A nanobody against ribosomal protein uL29

The nanobody covers a helical surface of uL29, a large ribosomal subunit protein from the Terrabacteria group, where exposed aromatic and other nonpolar side chains lie among polar and charged ones. All structures and outcomes described here are predictions from a structural model, plausible but untested by experiment.

Target sequence: MRPQEIRALSDVELQARLRSVQEELFNLRFQMAIGQLQNYNRLTELKRDIARLKTEMRMRELRRQSA

Starting nanobody: QVQLVESGGGSVQAGGSLRLSCAASGVTSSIEYMGWFRQAPGKQREFVAAIDISTGLTYYADSVKGRFTITRDNAKNTMYLQMDSLKPEDTAVYYCNALAQLGPNRYRAYWGQGTQVTVSS

Computed backbone of the complex, before any changes:
């Protein structure tokens, strides 16, 4: 995901997207464990997307606490 | 070297409930996910539910959402599957599963021996 896509999401959409990416990461890790994973680059992308989504959620939380 | 032992299977009428248990032993510190799969006669093994050990996040197959609940006992290496509103199509051998992280992009699956669940109409 690009940073502008992440910043455009509502709080509800951020949480939903994070859950979706975490679920996909779980599925790929399971596929890796049984020898069926074909796209290891997708694992890296998902880990990065999770980090970016969590960072944006944390920044929004901090802004609310400071207001 | 993880050993998984399932229990709690049995027979029940449609609409009933069962609770499955899975006890993990051995080298359990590397386990990142625990979960359940099931296999009906003549079908492939399918995902039912899982829990991320470190975050507590839960994952469910669409066919069981709202009816099944996966939980973990933090004081033990034991996982539970509460199965409510059971249907005949839930009939299967249920396998406990653990997914251990061996490296940054290396995971290994461990399986129990399975416990039979039979739901009669």
């Amino acid at each position: 995901m690009r940073p502008q896509e992440i910043r455009a999401l509502s709080d509800v959409e951020l949480q939903a997207r994070l859950r979706s990416v975490q679920e996909e990461l779980f599925n790929l890790r399971f596929q890796m464990a049984i020898g069926q994973l074909q796209n290891y680059n997708r694992l890296t992308e998902l880990k990065r997307d999770i980090a970016r989504l969590k960072t944006e959620m944390r920044m929004r939380e901090l802004r609310r606490q400071s207001a | 070297q993880v050993q998984l032992v399932e229990s709690g299977g049995g027979s029940v009428q449609a609409g009933g409930s069962l609770r499955l248990s899975c006890a993990a032993s051995g080298v359990t510190s590397s386990i990142e996910y625990m979960g359940w799969f099931r296999q009906a006669p003549g079908k492939q093994r399918e995902f039912v539910a899982a829990i991320d050990i470190s975050t507590g996040l839960t994952y469910y197959a669409d066919s069981v959402k709202g009816r099944f609940t996966i939980t973990r006992d933090n004081a033990k290496n034991t996982m539970y599957l509460q199965m409510d509103s059971l249907k005949p199509e839930d009939t299967a051998v249920y396998y406990c599963n653990a997914l251990a992280q061996l490296g940054p992009n290396r995971y290994r699956a461990y399986w129990g021996q399975g416990t039979q669940v039979t739901v009669s109409s």

Residues are numbered sequentially along each chain, without an antibody numbering scheme. Each round makes one mutation in the best design so far, called the reference, and is judged against it.

The first round puts glutamate in place of Leu57, a CDR2 residue that rests against the target's Gln22. Following this mutation, predicted binding is greatly reduced. The model finds no reliable placement for the binder, so there are no new contacts to read. Trading a nonpolar contact for a charge that prefers water may be the cost.

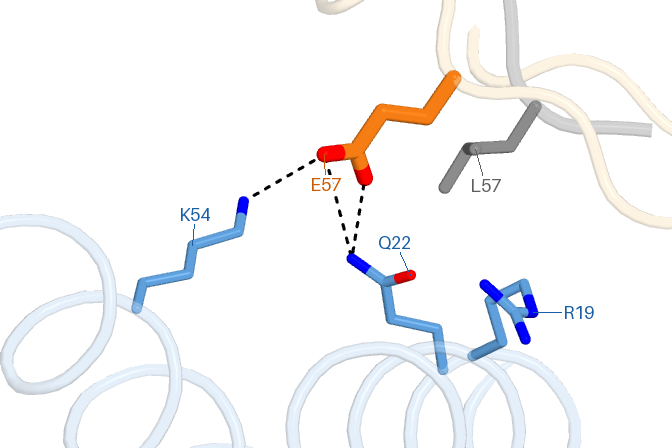
Glutamate in place of Leu57, with the target's Arg19, Gln22 and Lys54; in the close-ups, the old side chain is gray, the new one orange and target residues blue. Only one of the repeated predictions is pictured each time, with dashes for its possible hydrogen bonds; a bond that most other predictions lack is treated as absent in the text.

Next comes glutamine in place of the same Leu57, beside the target's Gln22. In the computation, this mutation weakens binding severely. Again no convincing complex forms. Glutamine is neutral, so charge alone is unlikely to explain the glutamate result.

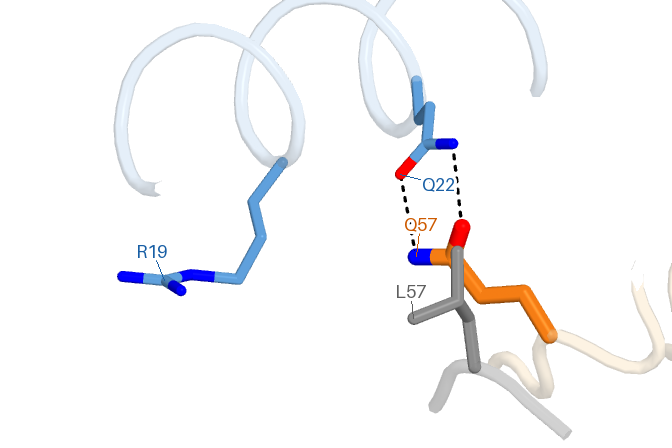
Glutamine in place of Leu57, with the target's Arg19 and Gln22.

Threonine in place of Leu57 offers the target's Gln22 a shorter, branched neighbor. This variant is dropped, with far worse predicted binding. Its position on the target is also uncertain. These polar replacements together suggest that leucine's nonpolar surface helps seat this edge of the binder.

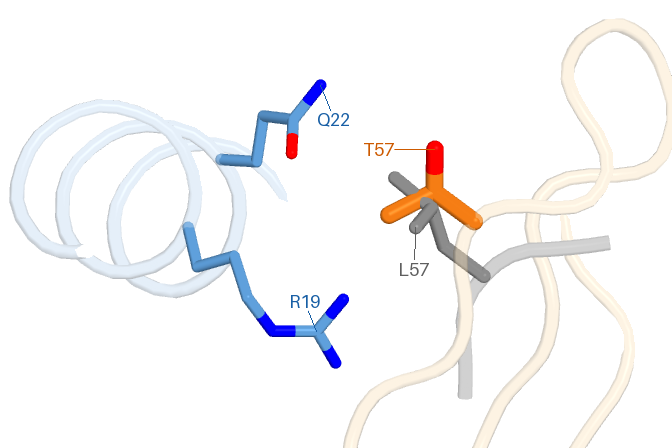
Threonine in place of Leu57, with the target's Arg19 and Gln22.

In CDR3, Leu99 touches the target's Arg29, Phe30 and Ala33. Isoleucine in place of Leu99 is a predicted gain for binding and joins the reference. Isoleucine keeps only the Phe30 contact, while the binder's Ala109 reaches the target's Ala33 and its Glu32 loses a salt bridge to Arg29. Branching nearer the backbone may suit the loop, but the contacts do not explain the gain.

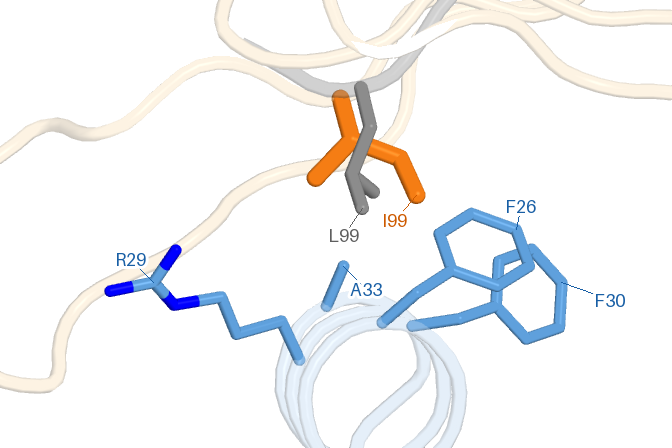
Isoleucine in place of Leu99, with the target's Phe26, Arg29, Phe30 and Ala33.

Tyr107, also in CDR3, hydrogen-bonds to the target's Arg29 and lies against Arg29, Met32 and Ala33. Given valine in place of Tyr107, modelled binding drops. Valine retains Met32 and Ala33 but does not reach the arginine, and the binder's Tyr33 also loses its hydrogen bond there. Although the binder's Glu32 and Gln101 pick up Arg29, they apparently cannot make up for the tyrosine's broad ring and hydroxyl.

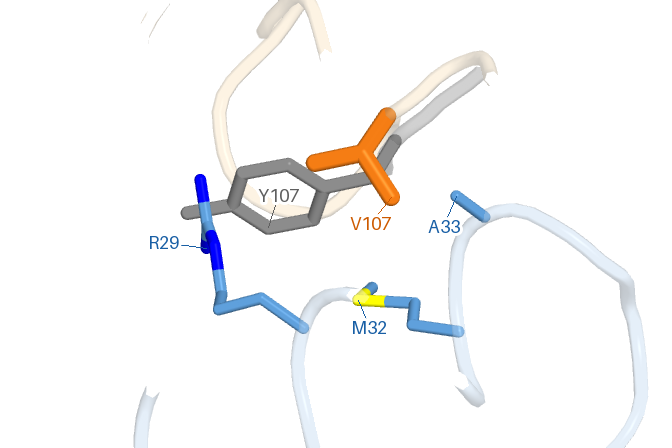
Valine in place of Tyr107, with the target's Arg29, Met32 and Ala33.

The next round tries arginine in place of Tyr33, a CDR1 residue that contacts the target's Phe26 and Arg29 and hydrogen-bonds to the latter. Following this change, predicted binding is reduced. The new arginine lies against Phe26 and Phe30 and makes no contact with Arg29. Despite some gains elsewhere, the binder's Phe47 loses Phe26 and its Tyr59 loses Gln22. A long, positive side chain probably sits poorly so near the target's own arginine.

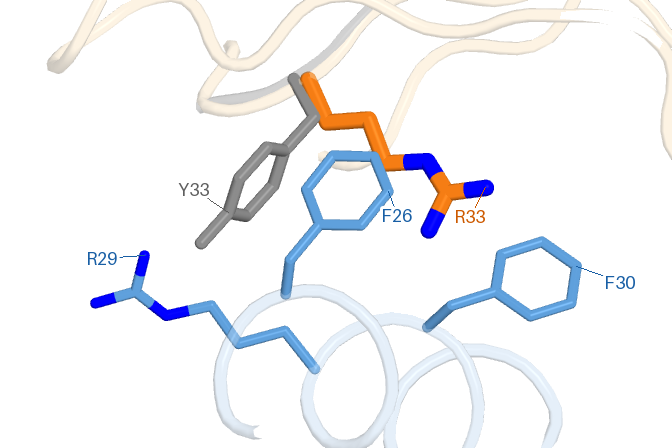
Arginine in place of Tyr33, with the target's Phe26, Arg29 and Phe30.

Threonine in place of Ile99 alters the CDR3 residue now touching the target's Phe30. The model predicts that this weakens binding. The binder shifts, and threonine meets Met32 instead. The binder's Glu32 gains salt bridges to Arg29 and Lys47, but CDR2 loses contacts with Phe26 and Arg19. Threonine branches like isoleucine, so its smaller size and polar hydroxyl are the likely drawbacks on this nonpolar patch.

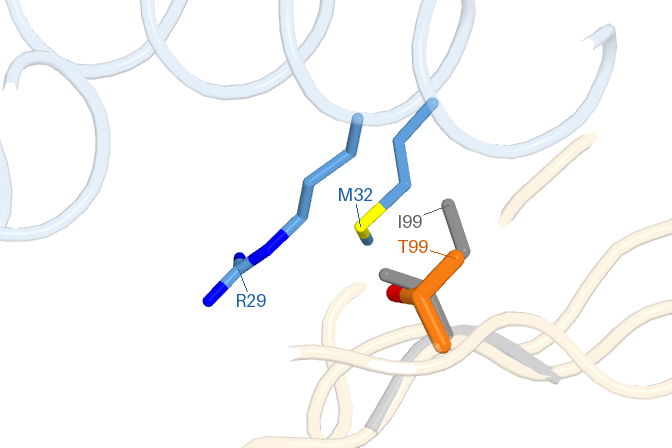
Threonine in place of Ile99, with the target's Arg29 and Met32 and the old binder laid onto the new pose.

Tyrosine in place of Leu57 brings a ring to the contact with the target's Gln22. This variant shows no real gain or loss in predicted binding, and leucine stays. Tyrosine touches both Gln22 and Arg19, while the binder's Tyr59 gives up Arg19. One contact seems simply to replace another, with the ring supplying nonpolar surface that the earlier replacements lacked.

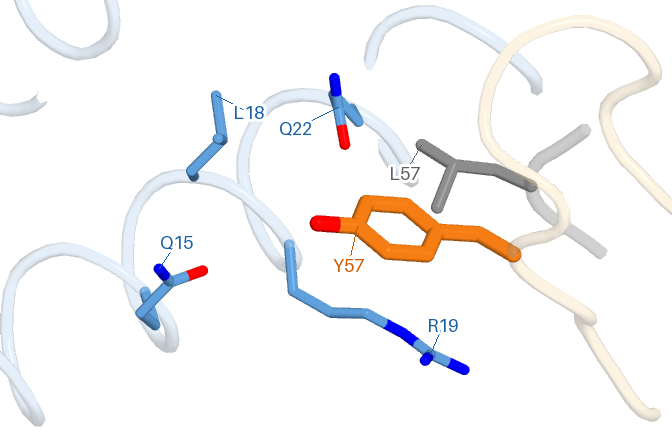
Tyrosine in place of Leu57, with the target's Gln15, Leu18, Arg19 and Gln22.

Ala50 of CDR2 sits against the ring of the target's Phe26. Serine in place of Ala50 is a predicted loss for binding. The binder moves so that serine touches Phe26 and Phe30, while its Thr58 and Tyr59 let go of Arg19, and Tyr59 leaves Gln22 for Asn27. A hydroxyl pressed against aromatic rings has no good hydrogen-bond partner, which may make it a poorer fit than alanine's methyl.

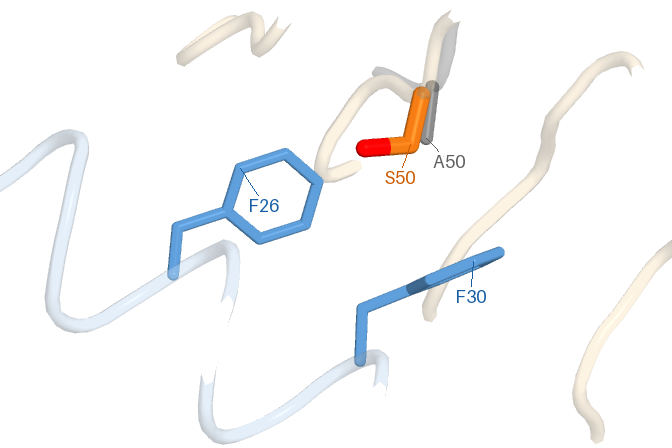
Serine in place of Ala50, with the target's Phe26 and Phe30 and the old binder laid onto the new pose.

Serine in place of Tyr33 removes the ring that touches the target's Phe26 and Arg29, along with its hydrogen bond to Arg29. Given this mutation, computed binding rises, and the variant becomes the reference. The binder settles in a new position, with serine against Arg29 and its Glu32 forming salt bridges to both Arg29 and Lys47. CDR2 gives up contacts with Arg19, and Tyr59 leaves Gln22. A small side chain may make room for this arrangement, as tyrosine and arginine would not. The same salt bridges appeared with threonine at 99, however, so they alone do not guarantee a gain.

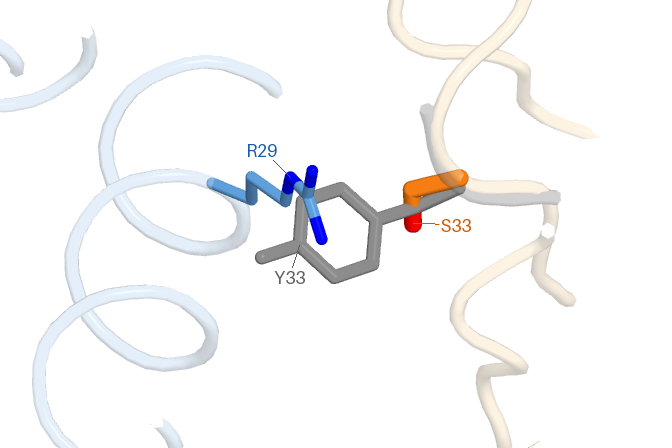
Serine in place of Tyr33, with the target's Arg29 and the old binder laid onto the new pose.

In the shifted reference, the binder's Ile99 contacts the target's Arg29, Met32 and Ala33. Following the introduction of tryptophan in place of Ile99, predicted binding is sharply reduced. Tryptophan keeps those partners and adds Leu43, but the binder's Ser33, Phe37 and Asn105 lose their contacts with Arg29, Ala33 and Asn41, respectively. The large ring probably holds its neighbors off the surface, suggesting that this position needs limited bulk as well as nonpolar character.

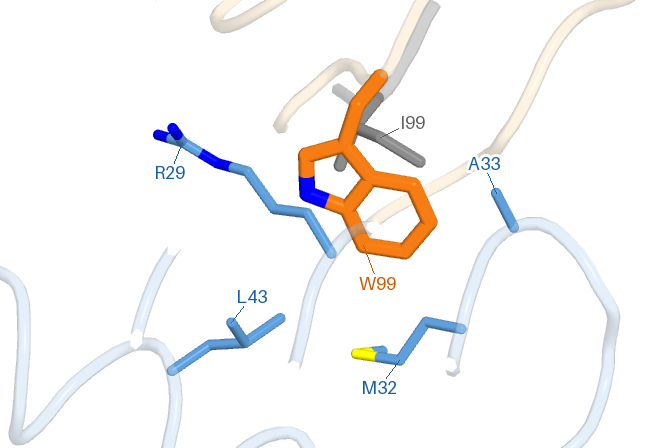
Tryptophan in place of Ile99, with the target's Arg29, Met32, Ala33 and Leu43.

Glutamate in place of Gln101 changes a CDR3 residue that hydrogen-bonds to the target's Lys47. In the model, this mutation strengthens binding, and it is carried forward. The hydrogen bond becomes a salt bridge, and the binder's Tyr107 gains its own hydrogen bond to Lys47. The two side chains have nearly the same shape, so the added negative charge is the likely source of the benefit.

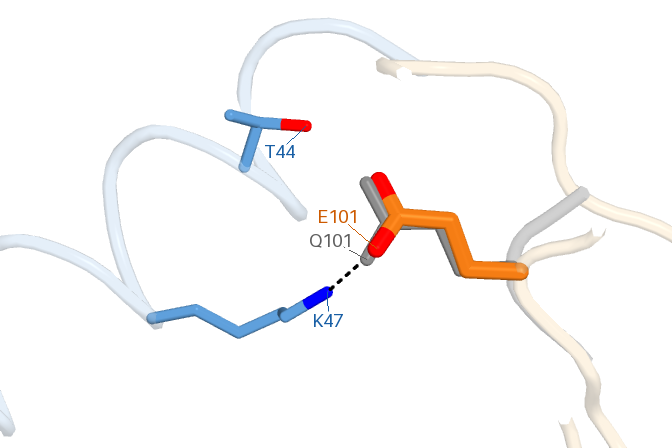
Glutamate in place of Gln101, with the target's Thr44 and Lys47.

Arginine in place of Glu101 reverses the charge on the residue paired with the target's Lys47. This variant is discarded, as it is predicted to bind far worse. The arginine ends up near the lysine, the binder shifts, and its Glu32 also loses its salt bridge to Lys47. Repulsion is the likely cause, and the series fits it: a negative side chain does best here, a neutral one less well and a positive one worst.

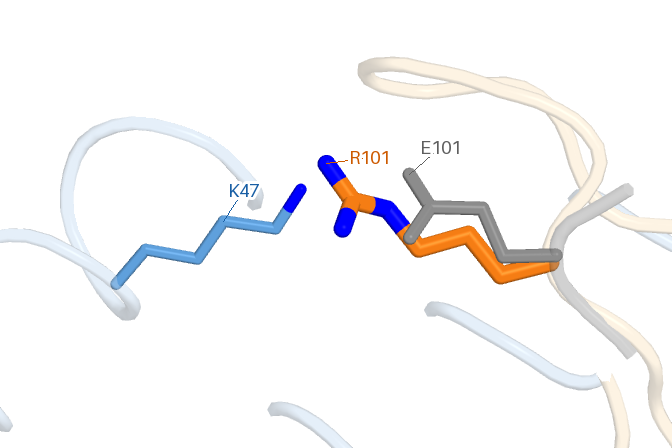
Arginine in place of Glu101, with the target's Lys47 and the old binder laid onto the new pose.

Asn105 in CDR3 hydrogen-bonds to the target's Asn41 and Thr44 and rests against Asn41. Arginine in place of Asn105 is roughly neutral for predicted binding, so asparagine remains. Arginine keeps a hydrogen bond to Asn41 and lies along Thr44, but approaches the positive Arg48, and the binder's Tyr107 loses its bond to Lys47. This position appears more forgiving, perhaps because a flexible side chain can keep its charge in water.

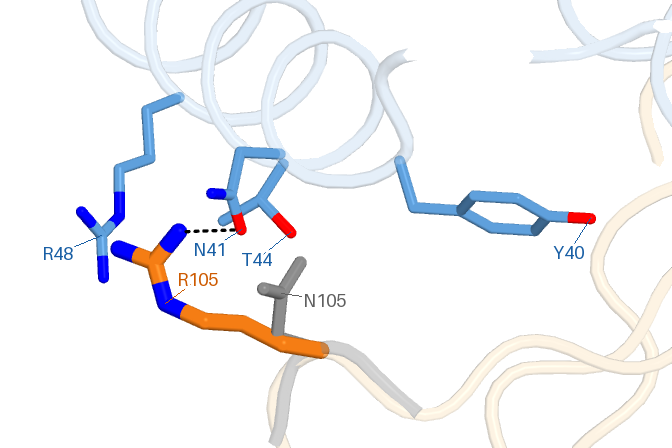
Arginine in place of Asn105, with the target's Tyr40, Asn41, Thr44 and Arg48.

Asp52 of CDR2 forms a salt bridge with the target's Arg29. Given tryptophan in place of Asp52, expected binding drops steeply. The ring spreads across Leu25, Phe26, Arg29, Leu43 and Lys47, yet both acidic partners of Arg29 are lost, since the binder's Glu32 also disengages from it. New hydrogen bonds from the binder's Ser33 and Asn97 to Arg29, even with all that packing, seem a poor substitute for opposite charges.

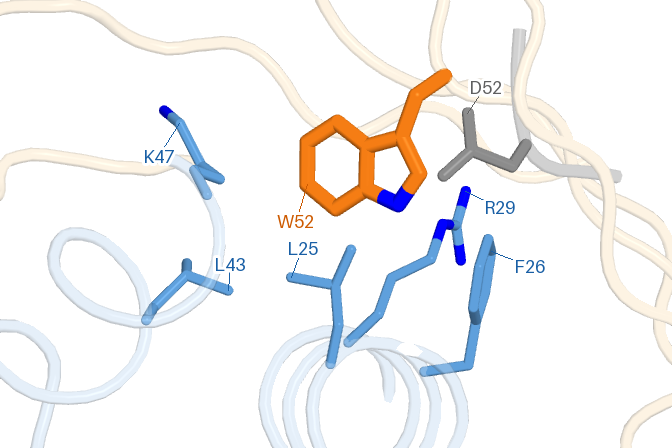
Tryptophan in place of Asp52, with the target's Leu25, Phe26, Arg29, Leu43 and Lys47.

Phenylalanine in place of Leu57 changes the residue that still rests on the target's Gln22. Following this mutation, modelled binding is reduced. The ring touches Leu18 as well as Gln22, and the binder's Tyr59 gains a hydrogen bond to the Gln22 backbone. These contacts do not explain the loss. Tyrosine was tolerated in an earlier reference, so the difference could lie in either the hydroxyl or the changed pose.

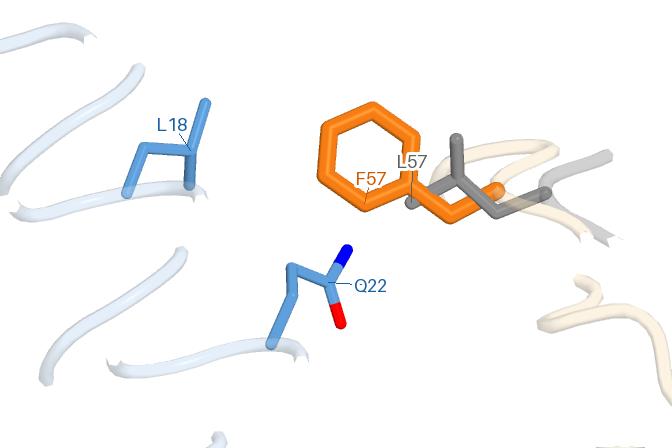
Phenylalanine in place of Leu57, with the target's Leu18 and Gln22.

Tyrosine in place of Asp52 exchanges the acid paired with the target's Arg29 for a neutral ring. The computation predicts much weaker binding, and no dependable pose emerges. As with tryptophan, the lost charge is a plausible cause, although both replacements also add bulk and the two effects cannot be separated.

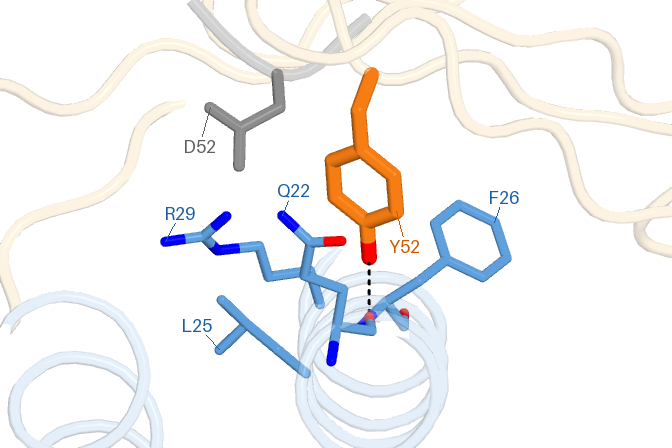
Tyrosine in place of Asp52, with the target's Gln22, Leu25, Phe26 and Arg29.

The best design overall carries isoleucine in place of Leu99, serine in place of Tyr33 and glutamate in place of Gln101. It is predicted to bind far better than the starting nanobody, with a confidently modelled interface.

Final nanobody: QVQLVESGGGSVQAGGSLRLSCAASGVTSSIESMGWFRQAPGKQREFVAAIDISTGLTYYADSVKGRFTITRDNAKNTMYLQMDSLKPEDTAVYYCNAIAELGPNRYRAYWGQGTQVTVSS

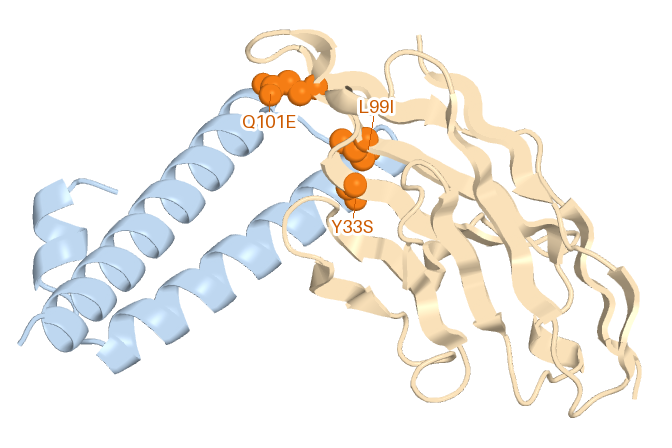
The whole final complex, with the target pale blue, the binder pale orange and side chains that differ from the start as orange spheres.

The predictions favor a binder that meets the target's Arg29 and Lys47 with acids. Here the binder's Asp52 pairs with Arg29, Glu101 with Lys47, and Glu32 with both, while a small residue at 33 appears to leave room for that arrangement. They also favor nonpolar cover for the target's Phe26, Phe30, Met32 and Ala33, supplied by the binder's Phe37, Phe47, Ala50, Tyr59, Ile99 and Trp111. Alanine suits position 50, and a medium-sized, branched hydrocarbon suits 99. At the edges, leucine at 57 is unsurpassed against the target's Gln22, and the binder's Tyr107 combines packing on Met32, Tyr40 and Leu43 with hydrogen bonds to Thr44 and Lys47. Position 105 accepts either asparagine or arginine as a partner for Asn41.

The changes to avoid, on these predictions, are positive charge at binder positions 33 and 101, small polar residues at 50 and 99, and glutamate, glutamine or threonine at 57. Shrinking Tyr107 to valine is also disfavored, as are rings at 52, phenylalanine at 57 and tryptophan at 99, even where they touch more of the target.